Q: What surface does this nanobody cover on its target, the DUF559 domain-containing protein from Hyphomicrobiales?

The target sequence: MERFKARARSLRASQTNAEAKLWQALRNRRLARWKFRRQHPIDRYVVDFVTLDGKLTVEVDGATHSTSSELKRDEARTKVLEACGFLVVRVTNTDVYENLEGVLETIETSLRFE

The starting nanobody: QWQLVESGGGLVQAGGSLRLSCTASGRSLSRFAVGWYRQTAGNEREWVAYIDPDGSTNYADSVKGRFTISRDNAKNTVYLQMNSLKPEDTAVYYCAALIFLKGGSNGTIVFQSWGQGTPVTVSS

The predicted pose of the binder on its target:
């Protein structure tokens, strides 16, 4: 039982470091005054980041999707979020660590201005 | 709600021309790169052309000089003008709205959304 808990904690910890780095740049309307929320529910999913006014989510994915079940789950998740009206931008942990400025510019240019 | 719709496909004789349209609804297409792809039965989709938000264009070697991609942001539409058509151009043509990661080395897609496809048949 403890081995499974430790493995799950390790995998989550590596993902949350990239998420934490991105959140520091998105929080407090720091990206072009857009209000981002983290770990926010949309339909049956919890998304890493979302701006409700901009109808855009940002998912920070790990580098690998090794099974066809994982690929099908990602496709289904995206379809549900798009049906709710959201664009789904996906970046990797490496993108956030090595190209944060590019990630932020990509998010900003993808947002709607009304 | 976001949607891409292709139109303009059909049957045309070799040497003829067609203009395909890709029209978006729900959001402005002006901030996306838009690509045209084509697919024949039993094969993977083949990239044909793209136009980025600043108007820069790129073409596959097989269509260079014959096809022209253009964008009309007022109509929320991207066009593919196909001239000098050959039987080998027969395929289902798809448009895709794409977002590339800024500052990356090239070609990293962080968003893609596809239309339903429009069939093109070029008879000899």
């Amino acid at each position: 039982m403890e081995r499974f808990k430790a493995r799950a904690r390790s995998l989550r910890a590596s993902q949350t470091n990239a998420e934490a780095k991105l959140w520091q740049a998105l929080r407090n309307r720091r990206l072009a005054r857009w209000k981002f929320r983290r770990q926010h529910p949309i339909d049956r999913y919890v998304v890493d980041f979302v701006t409700l006014d901009g109808k855009l989510t940002v998912e920070v994915d790990g580098a690998t999707h090794s099974t066809s079940s994982e690929l099908k789950r990602d496709e289904a998740r995206t379809k549900v979020l798009e049906a709710c009206g959201f664009l789904v931008v996906r970046v990797t942990n490496t993108d956030v660590y090595e190209n944060l400025e590019g990630v932020l510019e990509t998010i900003e240019t993808s947002l709607r201005f009304e | 709600q976001w949607q891409l719709v292709e139109s303009g496909g059909g049957l045309v004789q070799a040497g003829g021309s067609l203009r395909l349209s890709c029209t978006a609804s729900g959001r402005s297409l002006s901030r996306f790169a838009v690509g045209w792809y084509r697919q024949t039965a039993g094969n993977e989709r083949e990239w044909v052309a793209y136009i980025d938000p600043d108007g820069s264009t790129n073409y596959a070697d097989s269509v260079k000089g014959r096809f022209t991609i253009s964008r009309d942001n007022a109509k929320n539409t991207v066009y593919l003008q196909m001239n000098s058509l050959k039987p080998e151009d027969t395929a289902v043509y798809y448009c895709a709205a794409l977002i590339f990661l800024k500052g990356g080395s090239n070609g990293t897609i962080v968003f893609q959304s596809w239309g339903q496809g429009t069939p093109v048949t070029v008879s000899s």

A: It covers a stretch of beta strand and the neighbouring helices and loops. All structures and outcomes here come from computation, not experiment. Numbering runs sequentially along each chain and follows no antibody scheme.

Q: Each round alters the best nanobody so far, the baseline. What happens with I99→H and F111→W in CDR3?

A: Predicted binding is reduced, so the start remains the baseline. I99 grazes target T106 and S110, and F111 rests on target L87. The variant cannot be placed reliably; added polarity or bulk may be responsible.

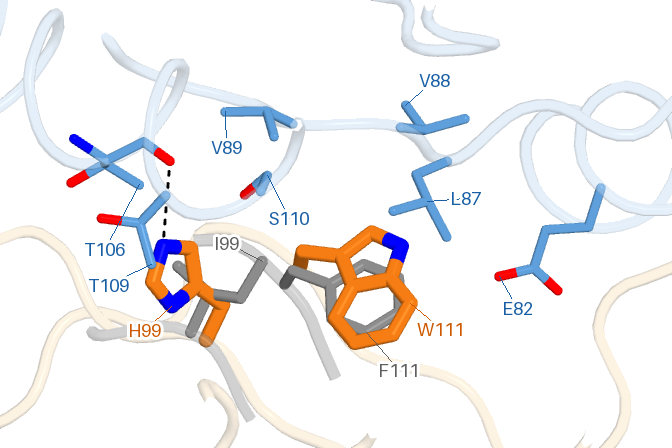
I99→H and F111→W near target L87, T106 and S110, with old side chains gray, new ones orange and target residues blue. In every panel, a dashed line is a polar contact in that particular model; the text follows the consensus of the predictions, so the two can differ.

Q: What about R27→D in CDR1 with V110→Q in CDR3?

A: This is a far poorer predicted binder. R27 hydrogen-bonds to the backbone of target G54 and K55, while V110 lies against target V89, R90 and V91 and pairs backbones with R90. No dependable pose emerges, perhaps because aspartate cannot donate those bonds and glutamine suits the valines poorly.

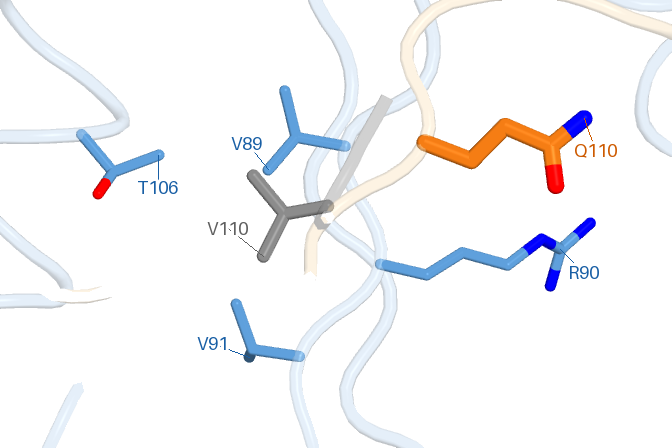
V110→Q beside target V89, R90 and V91.

Q: And I99→N with G103→P?

A: Predicted affinity is much lower. Like I99, G103 makes only slight contact, in its case with target N99, and the new arrangement is uncertain, so contacts explain little. The changes may disturb the shape of CDR3.

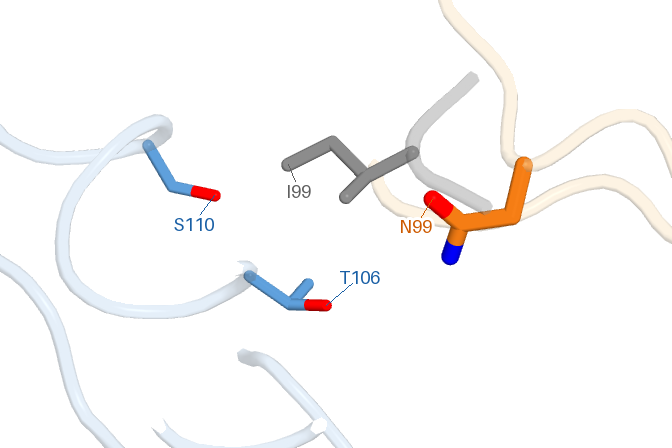
I99→N laid onto the baseline pose, near target T106 and S110.

Q: How do A33→G and T108→R fare?

A: Predicted binding is improved, and both enter the baseline. Position 33 has no steady target contact either way. Nor does T108, but R108 forms a salt bridge with target D95. That charge pairing is a plausible reason, though neither change is tested alone.

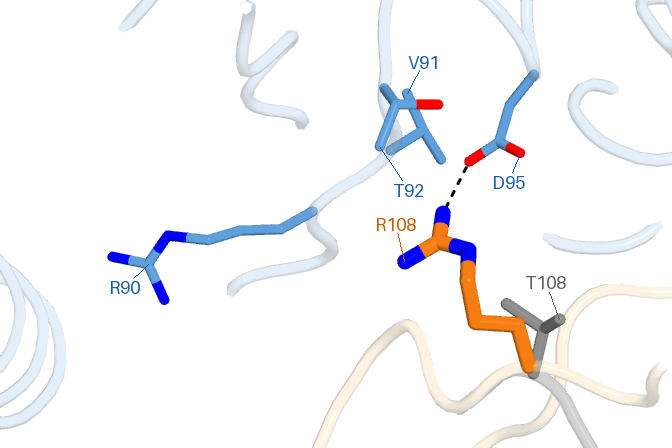
T108→R with target R90, T92 and D95.

Q: What comes of F100→V and G104→I?

A: Predicted binding is essentially unchanged, and the baseline stays. Before and after, position 100 only brushes target T106, and position 104 target N99. Elsewhere, binder S113 loses its hydrogen bond to target E82.

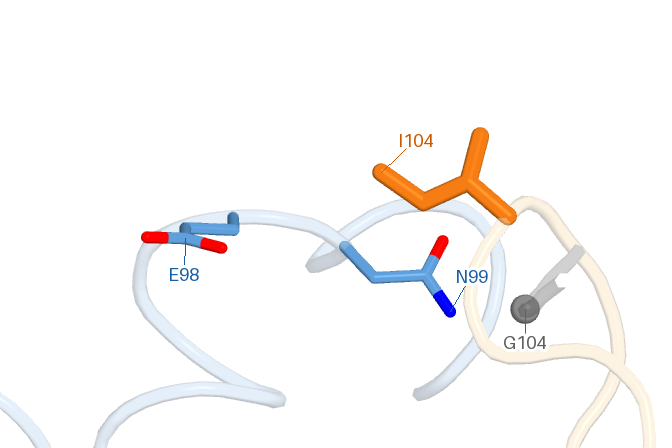
G104→I near target E98 and N99.

Q: And F32→D with F100→Y?

A: The pair is far inferior by the score. F32 sits against target L87, whereas F100 hardly meets the target. The variant has no trustworthy pose, but putting a charge beside a leucine is probably costly.

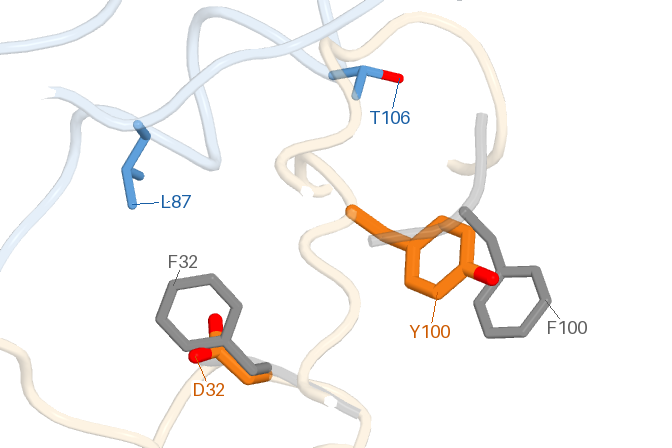
F32→D and F100→Y overlaid on the baseline pose, with target L87 and T106.

Q: What do K102→Y and G103→T do?

A: The variant is predicted to bind much more weakly. K102 hydrogen-bonds through its backbone to target N99 and T106 and lies along target E105 and T109. The new contacts are unresolved; a bulky ring and the loss of a flexible glycine might distort this stretch.

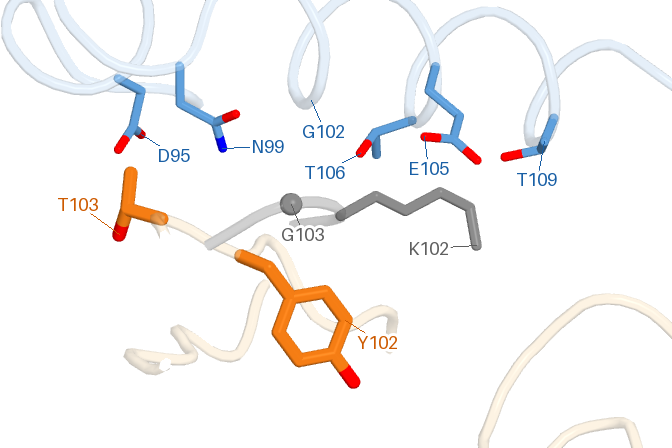
K102→Y and G103→T on the baseline pose, near target N99, E105 and T106.

Q: How about I99→F with R108→N?

A: Predicted affinity is sharply lower, and no clear pose forms. Neutral asparagine cannot keep the salt bridge to target D95, and phenylalanine may fit badly where I99 skims target T106 and S110.

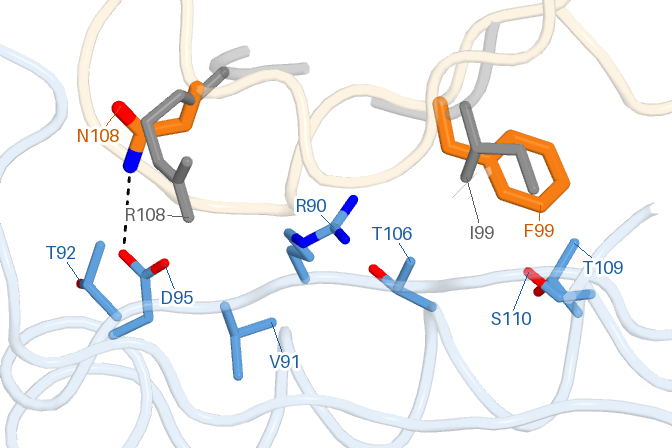
I99→F and R108→N with target D95, T106 and S110.

Q: And serines, L101→S and R108→S?

A: They make a much poorer predicted binder. L101 nestles against target D95 and V103, and R108 pairs with that same aspartate. The variant's placement is uncertain, but serines offer neither the nonpolar bulk nor the charge.

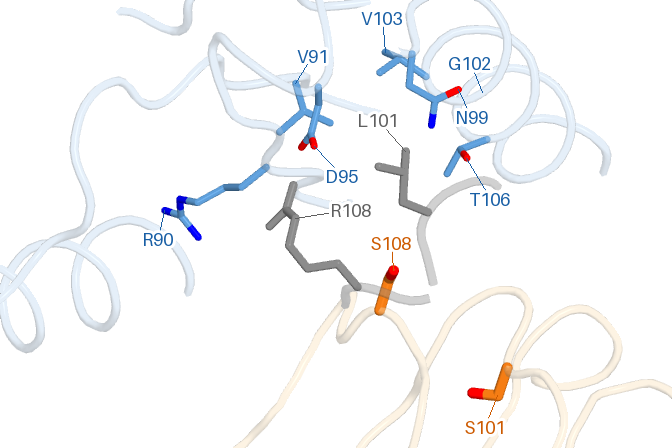
L101→S and R108→S superimposed on the baseline pose, beside target D95 and V103.

Q: What follows from K102→P and V110→T?

A: Predicted binding is greatly reduced, leaving no reliable pose. Both original residues hydrogen-bond to the target through their backbones. Proline lacks an amide hydrogen, and threonine would bring a hydroxyl near target V89, so either could be harmful.

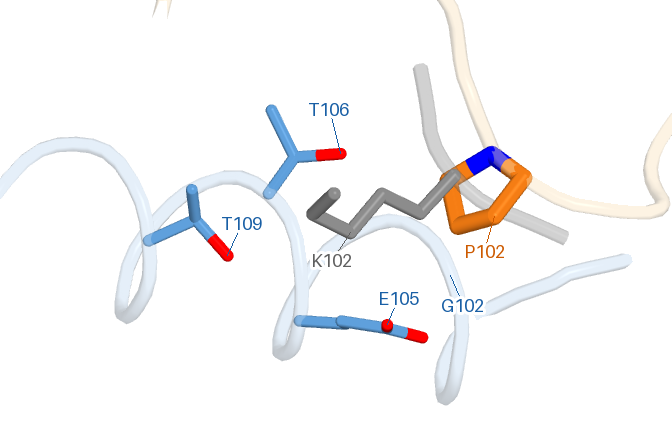
K102→P beside target E105, T106 and T109.

Q: And L101→V with S113→N?

A: This round is also far inferior by the score, and its new contacts are unknown. Valine may be too short to reach target D95 and V103 as leucine does. Asparagine could also upset the hydrogen bond from S113 to target E82.

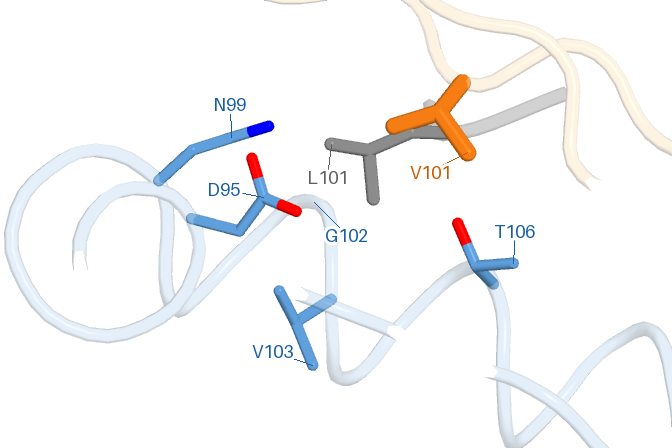
L101→V laid onto the baseline pose, near target D95 and V103.

Q: What about L101→Y with R108→H?

A: Predicted affinity is much lower, with no settled pose. Histidine, shorter and mostly neutral, is unlikely to replace arginine's bridge to target D95, and tyrosine may crowd leucine's place at target V103.

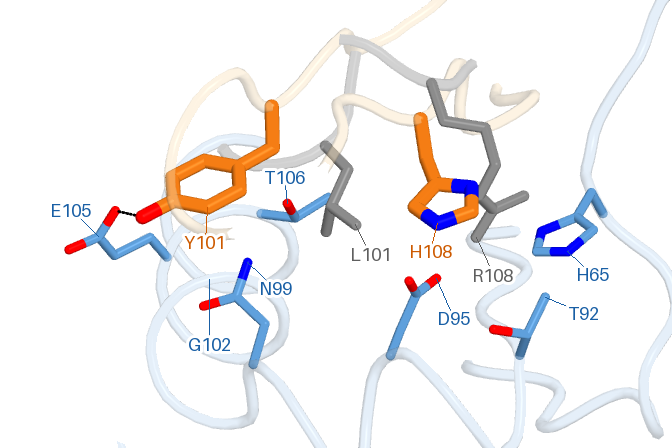
L101→Y and R108→H with target T92, D95 and N99.

Q: How do G33→A and S113→H compare?

A: This variant is predicted to bind more tightly and becomes the baseline. The restored A33 makes no steady contact, and H113 trades serine's hydrogen bond to target E82 for a glancing touch. Target F113 now meets binder R31 instead of binder R27. These contacts do not clearly explain the gain.

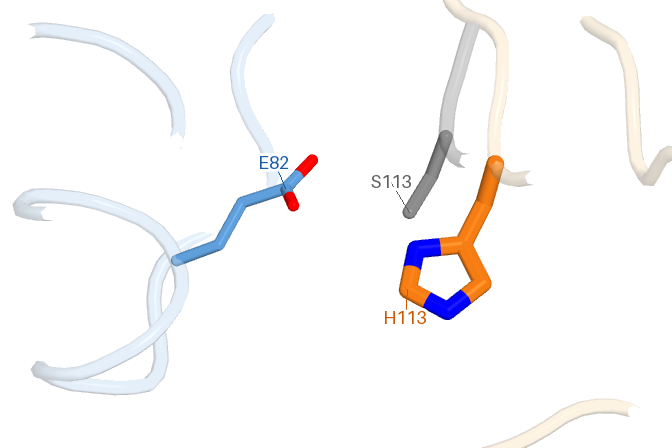
S113→H beside target E82.

Q: And R31→G with L101→E?

A: Predicted binding is greatly reduced. R31 hydrogen-bonds to the backbone of target S110 and leans on target F113, which glycine has no side chain to do. The variant cannot be placed with confidence, but E101 would plausibly repel target D95.

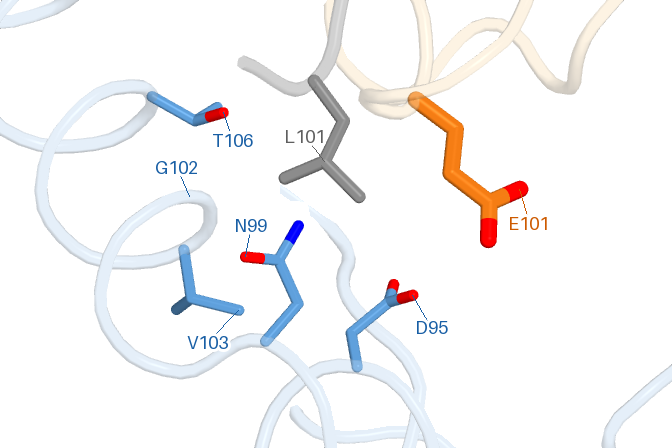
L101→E near target D95 and V103.

Q: What happens with F32→I and L101→Y?

A: The result is a far poorer predicted binder. The pose shifts, and position 32 leaves target L87 for target F113. Y101 keeps leucine's partners and adds a hydrogen bond to the backbone of target D95, but binder K102 loses its bond to target N99. The rearrangement seems to cost more than the new bond offers.

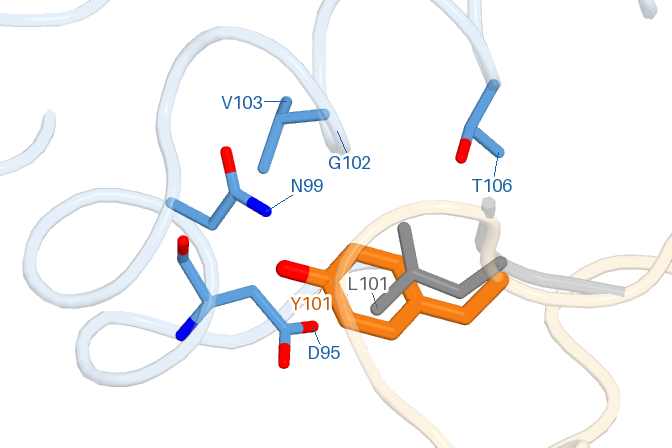
L101→Y among target D95, N99 and V103.

Q: And F111→I with H113→S?

A: Predicted affinity is higher, and both changes are kept. I111 holds phenylalanine's contact with target L87 and adds target V89, while S113 regains its hydrogen bond to target E82. Binder W2 also settles against target E82 and L87, pairing backbones with E82. The smaller, branched isoleucine may allow a closer fit, though its share is not isolated.

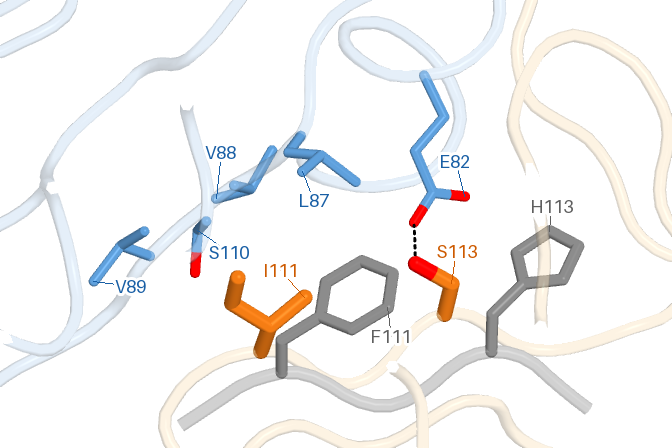
F111→I and H113→S with target E82, L87 and V89.

Q: Which design ranks highest overall?

A: That one, a far better predicted binder than the start, with a confidently modelled interface. Positions 33 and 113 are back to their starting residues, leaving T108→R and F111→I as the net changes.

Its sequence: QWQLVESGGGLVQAGGSLRLSCTASGRSLSRFAVGWYRQTAGNEREWVAYIDPDGSTNYADSVKGRFTISRDNAKNTVYLQMNSLKPEDTAVYYCAALIFLKGGSNGRIVIQSWGQGTPVTVSS

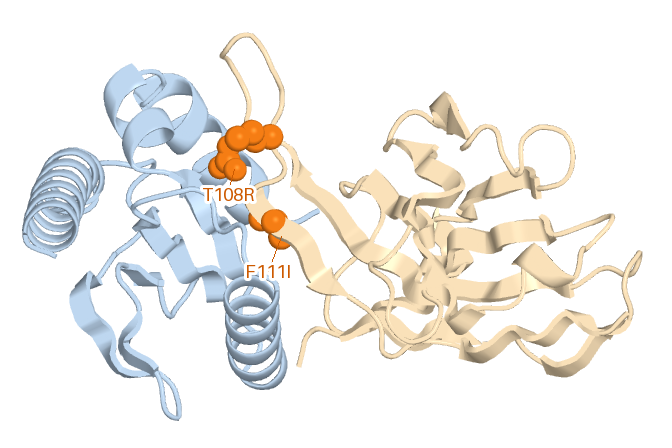
The whole final complex, target pale blue and binder pale orange, with binder R108 and I111 as orange spheres.

Q: What does this target want from a binder?

A: The predictions favor nonpolar side chains along the target strand from L87 to V91: phenylalanine at binder position 32, valine at 110 and isoleucine at 111. Around target D95 they favor leucine at binder 101 and a salt-bridging arginine at 108. Binder K102 and V110 supply backbone hydrogen bonds, and binder R27 and R31 bond to the target's backbone. Lightly engaged binder positions 100 and 104 tolerate valine and isoleucine.

Because the changes come in pairs, individual blame is an inference. Still, the predictions argue against acidic residues at binder 27, 32 or 101, polar ones at 110, and proline at 102 or 103. They also disfavor replacing binder I99, shrinking or enlarging L101, and giving up the charge of R108.